Interviewer: The starting design is a nanobody against a nucleotidyltransferase domain-containing protein from Nitrospirota.

The target sequence is: MKTASSPTYYLNYNEQKALGVIIRKVSSLYPMINKIILYGSKARGDFTEESDLDILFIADYPVARAEKFGIYDIIYEFQTEHDVVISAVFSTVSDFHEAVRPVLRQIHLEGLTLWSRE

The nanobody sequence is: EVQLQASGGGFVQPGGSLRLSCAASGAAFFLYSAGWFRQAPGKEREFVSAIDSGRGPTHYYADSVKGRFTISRDNSKNTVYLQMNSLRAEDTATYYCAWSLAGIEPDEVQYWGQGTQVTVSS

Here is the predicted structure of the unmutated complex.
């Protein structure tokens, strides 16, 4: 019989592990990435077992296509390894601050900062 | 912006007690594992204790501190604590708090505190 309760209020073990590794690799390899934010049902607490991990990457400047593909490759590797589904979007610091899109406005309300440079 | 503030160090006689605190802000630290490492001059940083996230967290201790040190956390304050009892001269070190989503091995730590000195001397 398992003696410990589930360790995550919002994230299960696999999700925590995947996010931790992804954050470490992305932050190390992509210095333009300034902050990583969890949003959506996992941040609100109204998720199901089938809910995606919705992640916003905030960058100092627009992330070029090649750099996005590199980040997607990292995400793909660890979502497969840990049996999790991760949906990623990107924004600049200025676009996020100004909340220029509806999704960014929602993230201002519900987002949980997972990691920030410095 | 992420900030970590460790405190509670000082000078104490052998057999005494100290309580270290490390408050974290700027990220969702209630999702993180937290821990303490220590480093004496001329030595490598070594694991002391860790506590995972969640409502019934698992507590981990280095063999050298088991039974003497107790780790705890307060998620409402994003703070991890280390109660250090029955202190010995060999516990003298700079103590560093550590926070990580993945795990609390040194290469997995995402944020390190600045350190707080603990000196155990008669």
């Amino acid at each position: 019989m398992k003696t410990a309760s589930s360790p995550t209020y919002y994230l299960n073990y696999n999700e925590q592990k995947a996010l931790g590794v992804i954050i470490r690799k992305v932050s190390s390899l992509y210095p333009m990435i300034n902050k990583i934010i969890l949003y959506g049902s996992k941040a609100r607490g109204d998720f199901t077992e089938e809910s995606d991990l919705d992640i916003l990457f905030i960058a100092d400047y627009p992330v070029a296509r090649a750099e996005k593909f590199g980040i997607y490759d990292i995400i793909y590797e660890f979502q497969t390894e840990h049996d999790v589904v991760i949906s990623a979007v990107f924004s600049t610091v200025s676009d996020f601050h100004e909340a220029v899109r509806p999704v960014l406005r929602q993230i201002h309300l519900e987002g949980l900062t997972l990691w920030s440079r410095e | 912006e992420v900030q970590l503030q460790a405190s509670g160090g000082g000078f104490v006689q052998p057999g005494g007690s100290l309580r270290l605190s490390c408050a974290a802000s700027g990220a969702a630290f209630f999702l993180y594992s937290a821990g303490w490492f220590r480093q004496a001059p001329g030595k490598e940083r070594e694991f002391v204790s860790a506590i995972d996230s969640g409502r019934g967290p698992t507590h981990y201790y280095a063999d050298s501190v088991k039974g003497r040190f107790t780790i705890s956390r307060d998620n409402s304050k994003n703070t991890v604590y280390l109660q250090m009892n029955s202190l010995r001269a060999e516990d003298t070190a700079t103590y560093y708090c550590a926070w990580s989503l993945a795990g609390i091995e040194p290469d997995e730590v995402q944020y390190w505190g600045q350190g707080t000195q603990v000196t155990v001397s008669s």

How does it sit?

Designer: Numbering each chain sequentially, without an antibody scheme, CDR1 lies along a target strand. Its A27 touches the target's T113, while A28 and Y32 hydrogen-bond to the backbone of T113 and L114. In CDR3, L101 rests on the target's L114, A102 on helix residue G20, and Y111 on W115, while E108 forms a salt bridge with K17. All structures and outcomes here are a model's predictions, with nothing measured in a lab.

Interviewer: What does the opening round, L101H in CDR3, do?

Designer: Predicted affinity decreases sharply. Leucine covered the target's L114, and with histidine the model finds no reliable placement for the nanobody. A polar ring probably suits that greasy surface poorly.

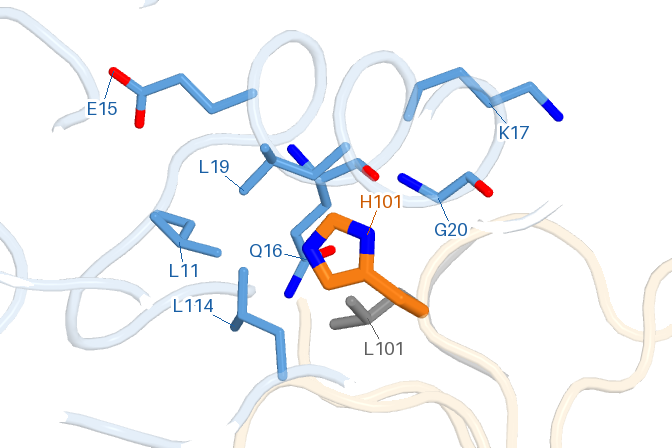
L101H overlaid on the earlier pose near target Q16, L19, G20 and L114, with the old side chain gray, the new one orange and target residues blue. Dashes in these pictures mark polar contacts in a single prediction; some don't hold up in repeat predictions, and the text doesn't count them.

Interviewer: And A27T, in CDR1?

Designer: It is predicted to weaken binding. Alanine sat against the target's T113, but the threonine variant's pose is uncertain. A branched side chain may be awkward so near the strand.

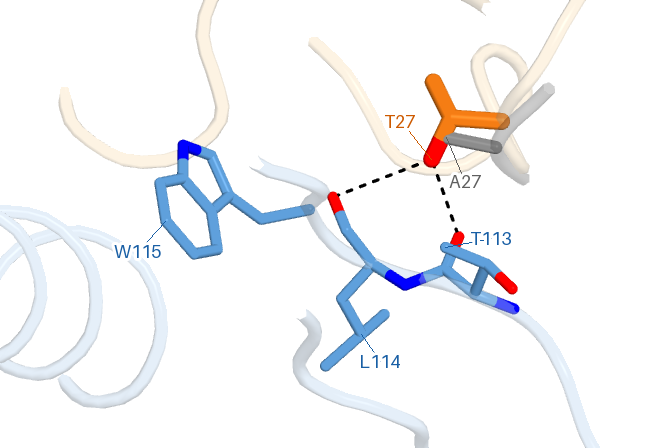
A27T beside target T113, L114 and W115.

Interviewer: What about A27Y with Q110Y in CDR3?

Designer: The modelled interface deteriorates. A27 leaned on the target's T113, and Q110 grazed I23 and W115. With both tyrosines there is no dependable pose, and neither can be blamed individually.

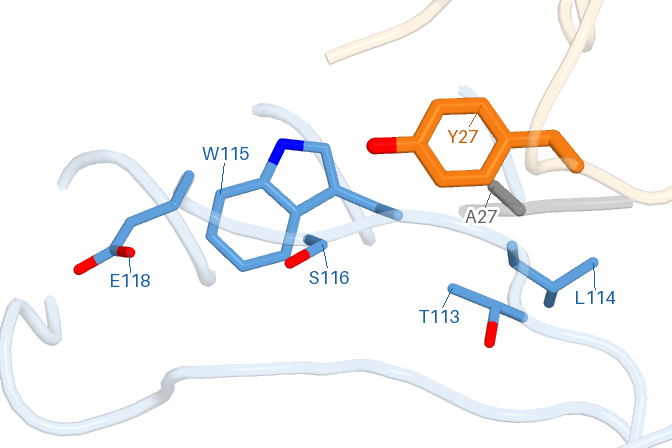
A27Y with target T113, W115 and E118.

Interviewer: How does L31Y, in CDR1, fare?

Designer: Predicted affinity increases, making this the current lead. Leucine only touched the target's L11. Tyrosine rests against Y9, L11 and Q16 and hydrogen-bonds to the backbone of T8, Y10 and L11. Its ring and added polar bonding apparently suit this loop, outweighing the loss of the nanobody's F30 contacts and E108 salt bridge.

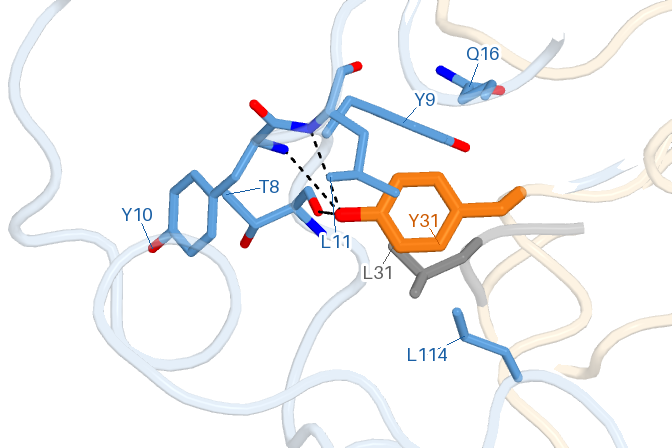
L31Y among target T8, Y9, Y10, L11 and Q16.

Interviewer: With Y31 carried forward, what does R55F do in CDR2?

Designer: It is predicted to be deleterious. Arginine skimmed the target's Y9, whereas phenylalanine lies against Y9, L11 and Q16. The added contact doesn't explain the decline.

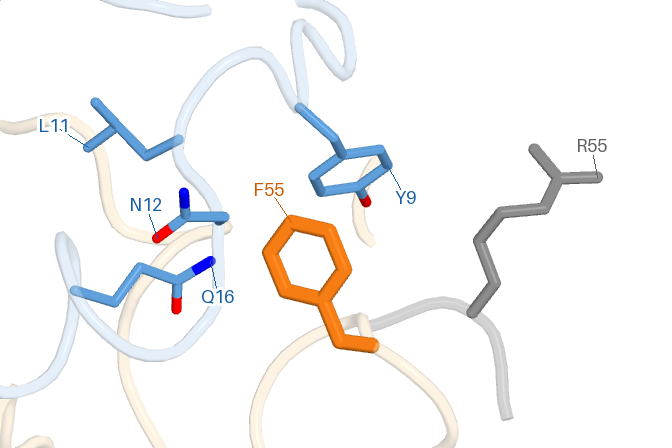
R55F near target Y9, L11 and Q16, with the old binder overlaid on the new pose.

Interviewer: And L101F?

Designer: The modelled interface improves, so F101 joins Y31 in the current lead. In the previous lead, leucine rested on the target's G20. Phenylalanine spans Q16, L19, G20 and I23 on the helix and reaches L114 on the strand. Glycine has no side chain, which plausibly leaves room for a flat ring amid hydrophobic neighbours.

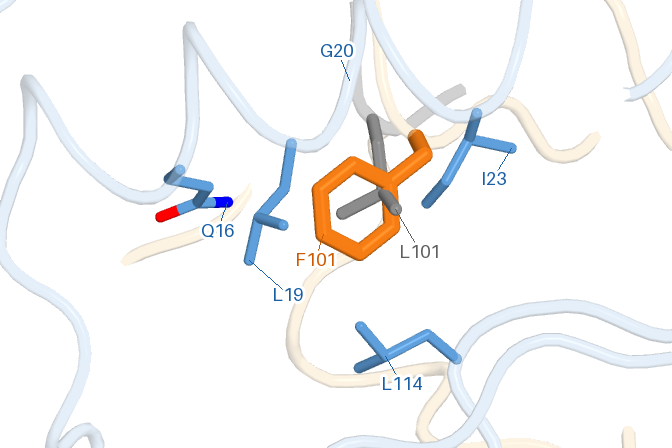
L101F with target Q16, L19, G20, I23 and L114.

Interviewer: What happens with F101N?

Designer: Predicted affinity decreases steeply. The ring bridging the target's helix and strand is gone, and the model cannot settle on a pose. Asparagine is probably too small and polar to cover L19, I23 and L114.

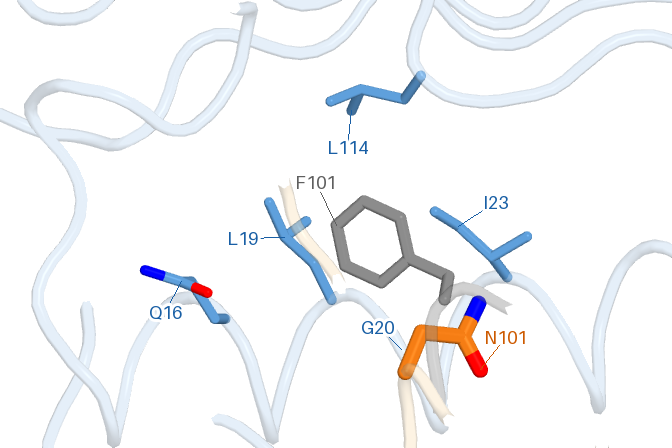
F101N with target L19, G20, I23 and L114.

Interviewer: Next door, A102V?

Designer: That is predicted to weaken binding. Alanine lightly touched the target's G20. Valine presses on G20 and R24, but the nanobody's F101 loses contact with L114, suggesting that the extra bulk displaces a more valuable neighbour.

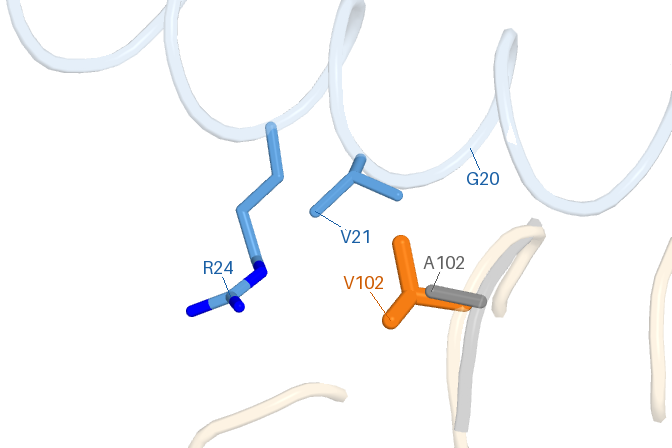
A102V beside target G20, V21 and R24.

Interviewer: Back in CDR1, what about Y31V?

Designer: The modelled interface deteriorates badly. Tyrosine lay against the target's Y9 and L11 and hydrogen-bonded to the loop's backbone, while valine yields no trustworthy pose. It presumably lacks the reach, and its side chain cannot hydrogen-bond.

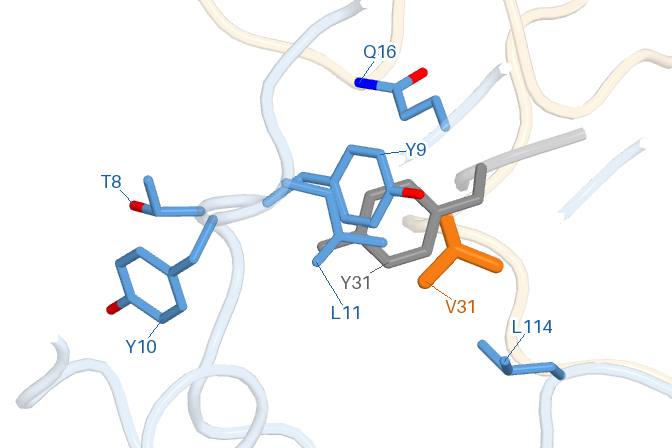
Y31V near target Y9, Y10, L11 and Q16.

Interviewer: This round combines A27P in CDR1 with G54M in CDR2. What is the result?

Designer: The pair is predicted to be strongly deleterious. Proline keeps alanine's contact with the target's T113 and adds L114, while methionine finds no stable partner where glycine brushed Y9. The nanobody's Y31 loses its hydrogen bond to L11, and its R55 and N75 let go of Y9. That loosened hold on the target loop may matter, though either substitution could cause it.

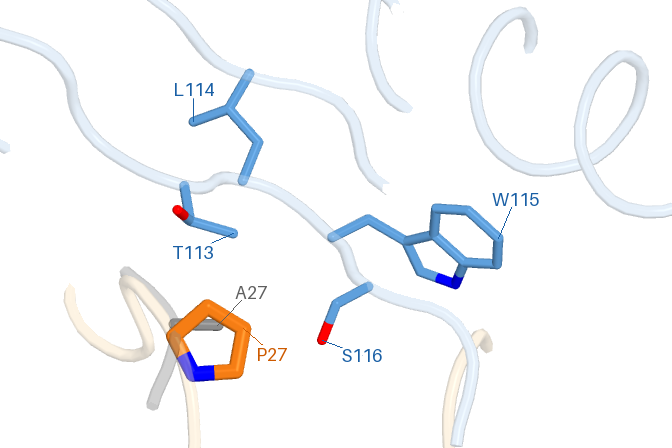
A27P beside target T113 and L114.

Interviewer: And F101L with Y111G, both in CDR3?

Designer: Predicted affinity decreases greatly, and the placement becomes unreliable. F101 covered the target's helix, while Y111 lay on W115 and hydrogen-bonded to the backbone of S116. Removing both rings probably strips away much of the packing, but their shares can't be separated here.

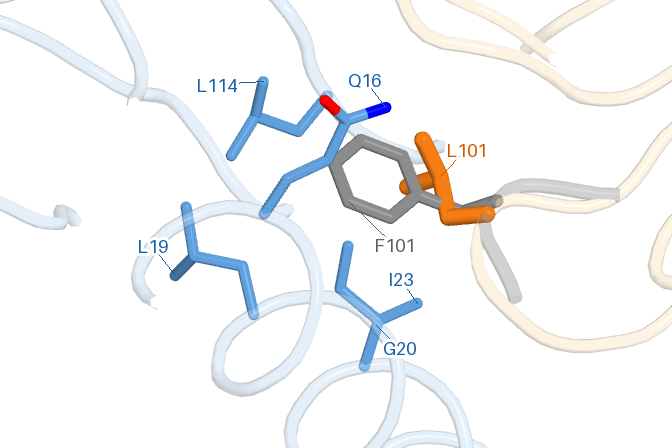
F101L overlaid on the earlier pose, with target L19, G20, I23 and L114.

Interviewer: What does G26T do in CDR1?

Designer: It is predicted to weaken binding severely. Glycine hardly met the target's T113, so contacts don't explain why no convincing pose remains. Perhaps CDR1 needs a backbone shape that glycine adopts more easily.

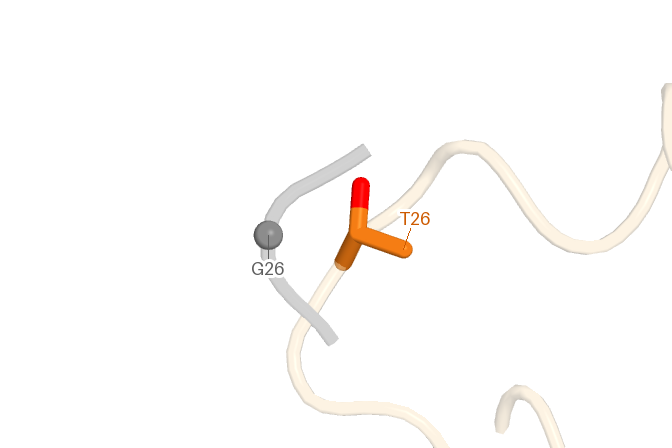
G26T overlaid on the earlier pose, with no target residue near enough to draw.

Interviewer: How about R55G together with F101L?

Designer: The modelled interface deteriorates markedly. Glycine gives up arginine's contact with the target's Y9, and leucine keeps only G20 from phenylalanine's broad patch. That fits the earlier preference for F101, although R55G may contribute too.

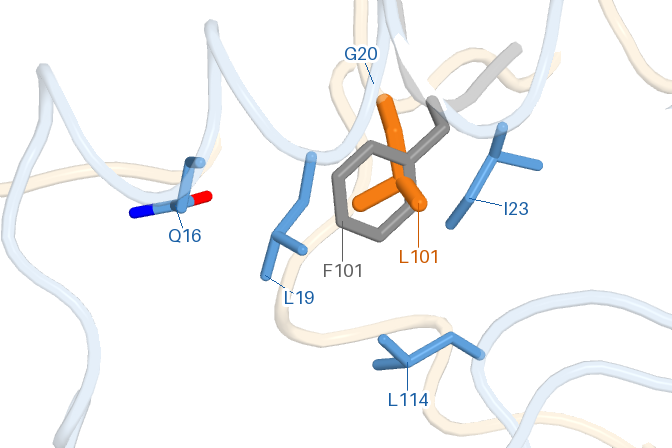
F101L among target Q16, L19, G20, I23 and L114.

Interviewer: And A28N in CDR1 with E108D in CDR3?

Designer: Together they are predicted to be highly deleterious. A28 paired backbone to backbone with the target's T113, and E108 lay against R24. The variant has no credible pose, so disturbed strand pairing and a shorter acidic side chain are both only possible causes.

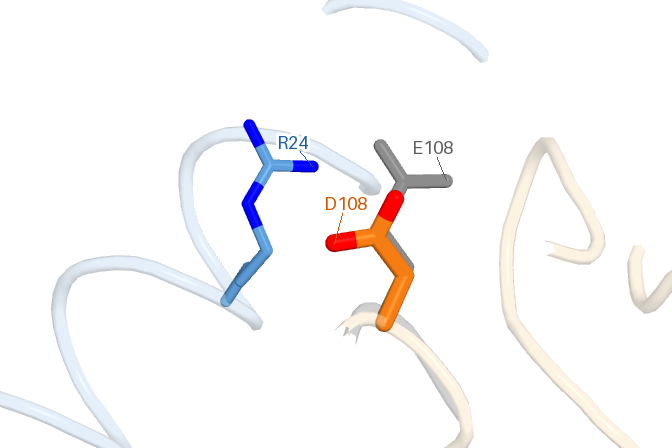
E108D overlaid on the earlier pose beside target R24.

Interviewer: What comes of G54Y with Q110N?

Designer: They are predicted to strengthen binding, and both enter the current lead. Where glycine merely skimmed the target's Y9, tyrosine settles against Y13 and Q16 on the helix. Asparagine keeps glutamine's contact with W115. The new aromatic packing is a plausible explanation, but neither substitution appears alone.

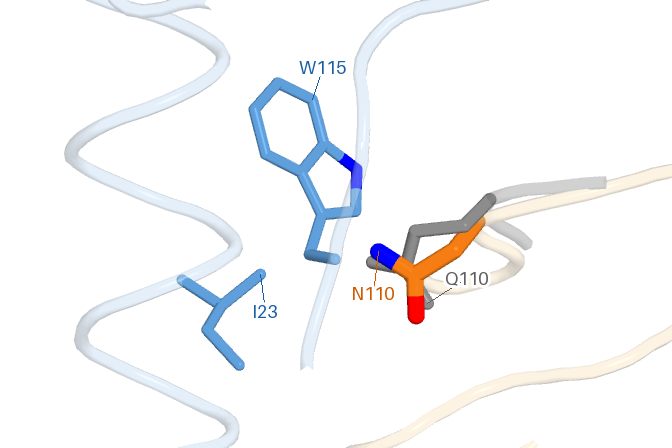
Q110N beside target I23 and W115.

Interviewer: And Y31W with D107N in CDR3?

Designer: The pair is predicted to be neutral, so the current lead stays. Tryptophan retains contact with the target's L11 and Q16, extends to L38, L112 and L114, and trades the L11 backbone hydrogen bond for bonds to P7 and T8. Position 107 only grazes R24 either way. A larger ring seems tolerated, but the wider footprint brings no net gain in this pairing.

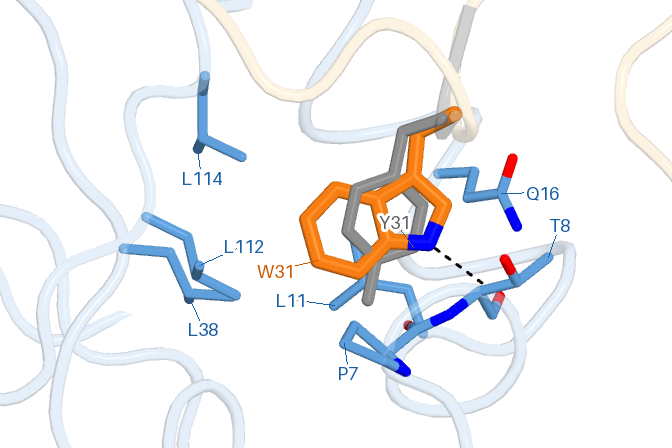
Y31W among target P7, T8, L11, Q16, L38, L112 and L114.

Interviewer: Which design is best overall?

Designer: The one carrying L31Y, G54Y, L101F and Q110N. Its modelled interface is confident and greatly improved over the start.

Its sequence is: EVQLQASGGGFVQPGGSLRLSCAASGAAFFYYSAGWFRQAPGKEREFVSAIDSYRGPTHYYADSVKGRFTISRDNSKNTVYLQMNSLRAEDTATYYCAWSFAGIEPDEVNYWGQGTQVTVSS

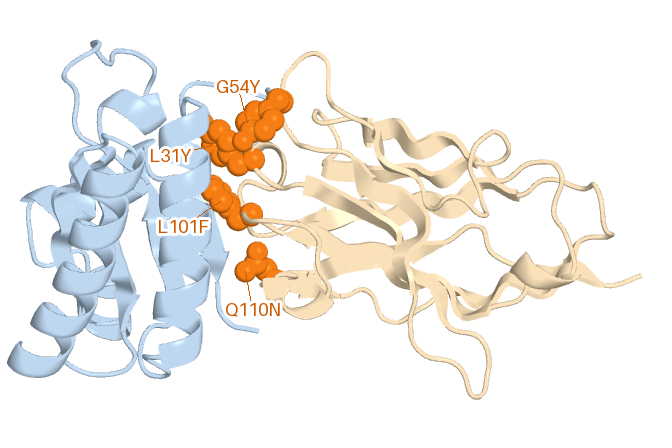
The final complex, with the target pale blue, the nanobody pale orange and side chains differing from the start as orange spheres.

Interviewer: So what does this target want from a binder?

Designer: The predictions favor aromatic side chains around its helix and the adjoining loop. Phenylalanine at nanobody position 101 covers the target's L19, G20, I23 and L114. Position 31 suits a large ring that can hydrogen-bond to the loop backbone near the target's L11. Tyrosine at 54, against the target's Y13 and Q16, belongs to the favored design, though its benefit is only seen alongside N110.

They also favor keeping the nanobody's A28 and Y32 bonded to the target's strand, its Y111 on W115, and small residues at 26, 27 and 102. Avoid polar residues at 101, valine at 31 and phenylalanine at 55. Extra contact alone is no guide, especially when it pulls F101 or Y31 away from their partners.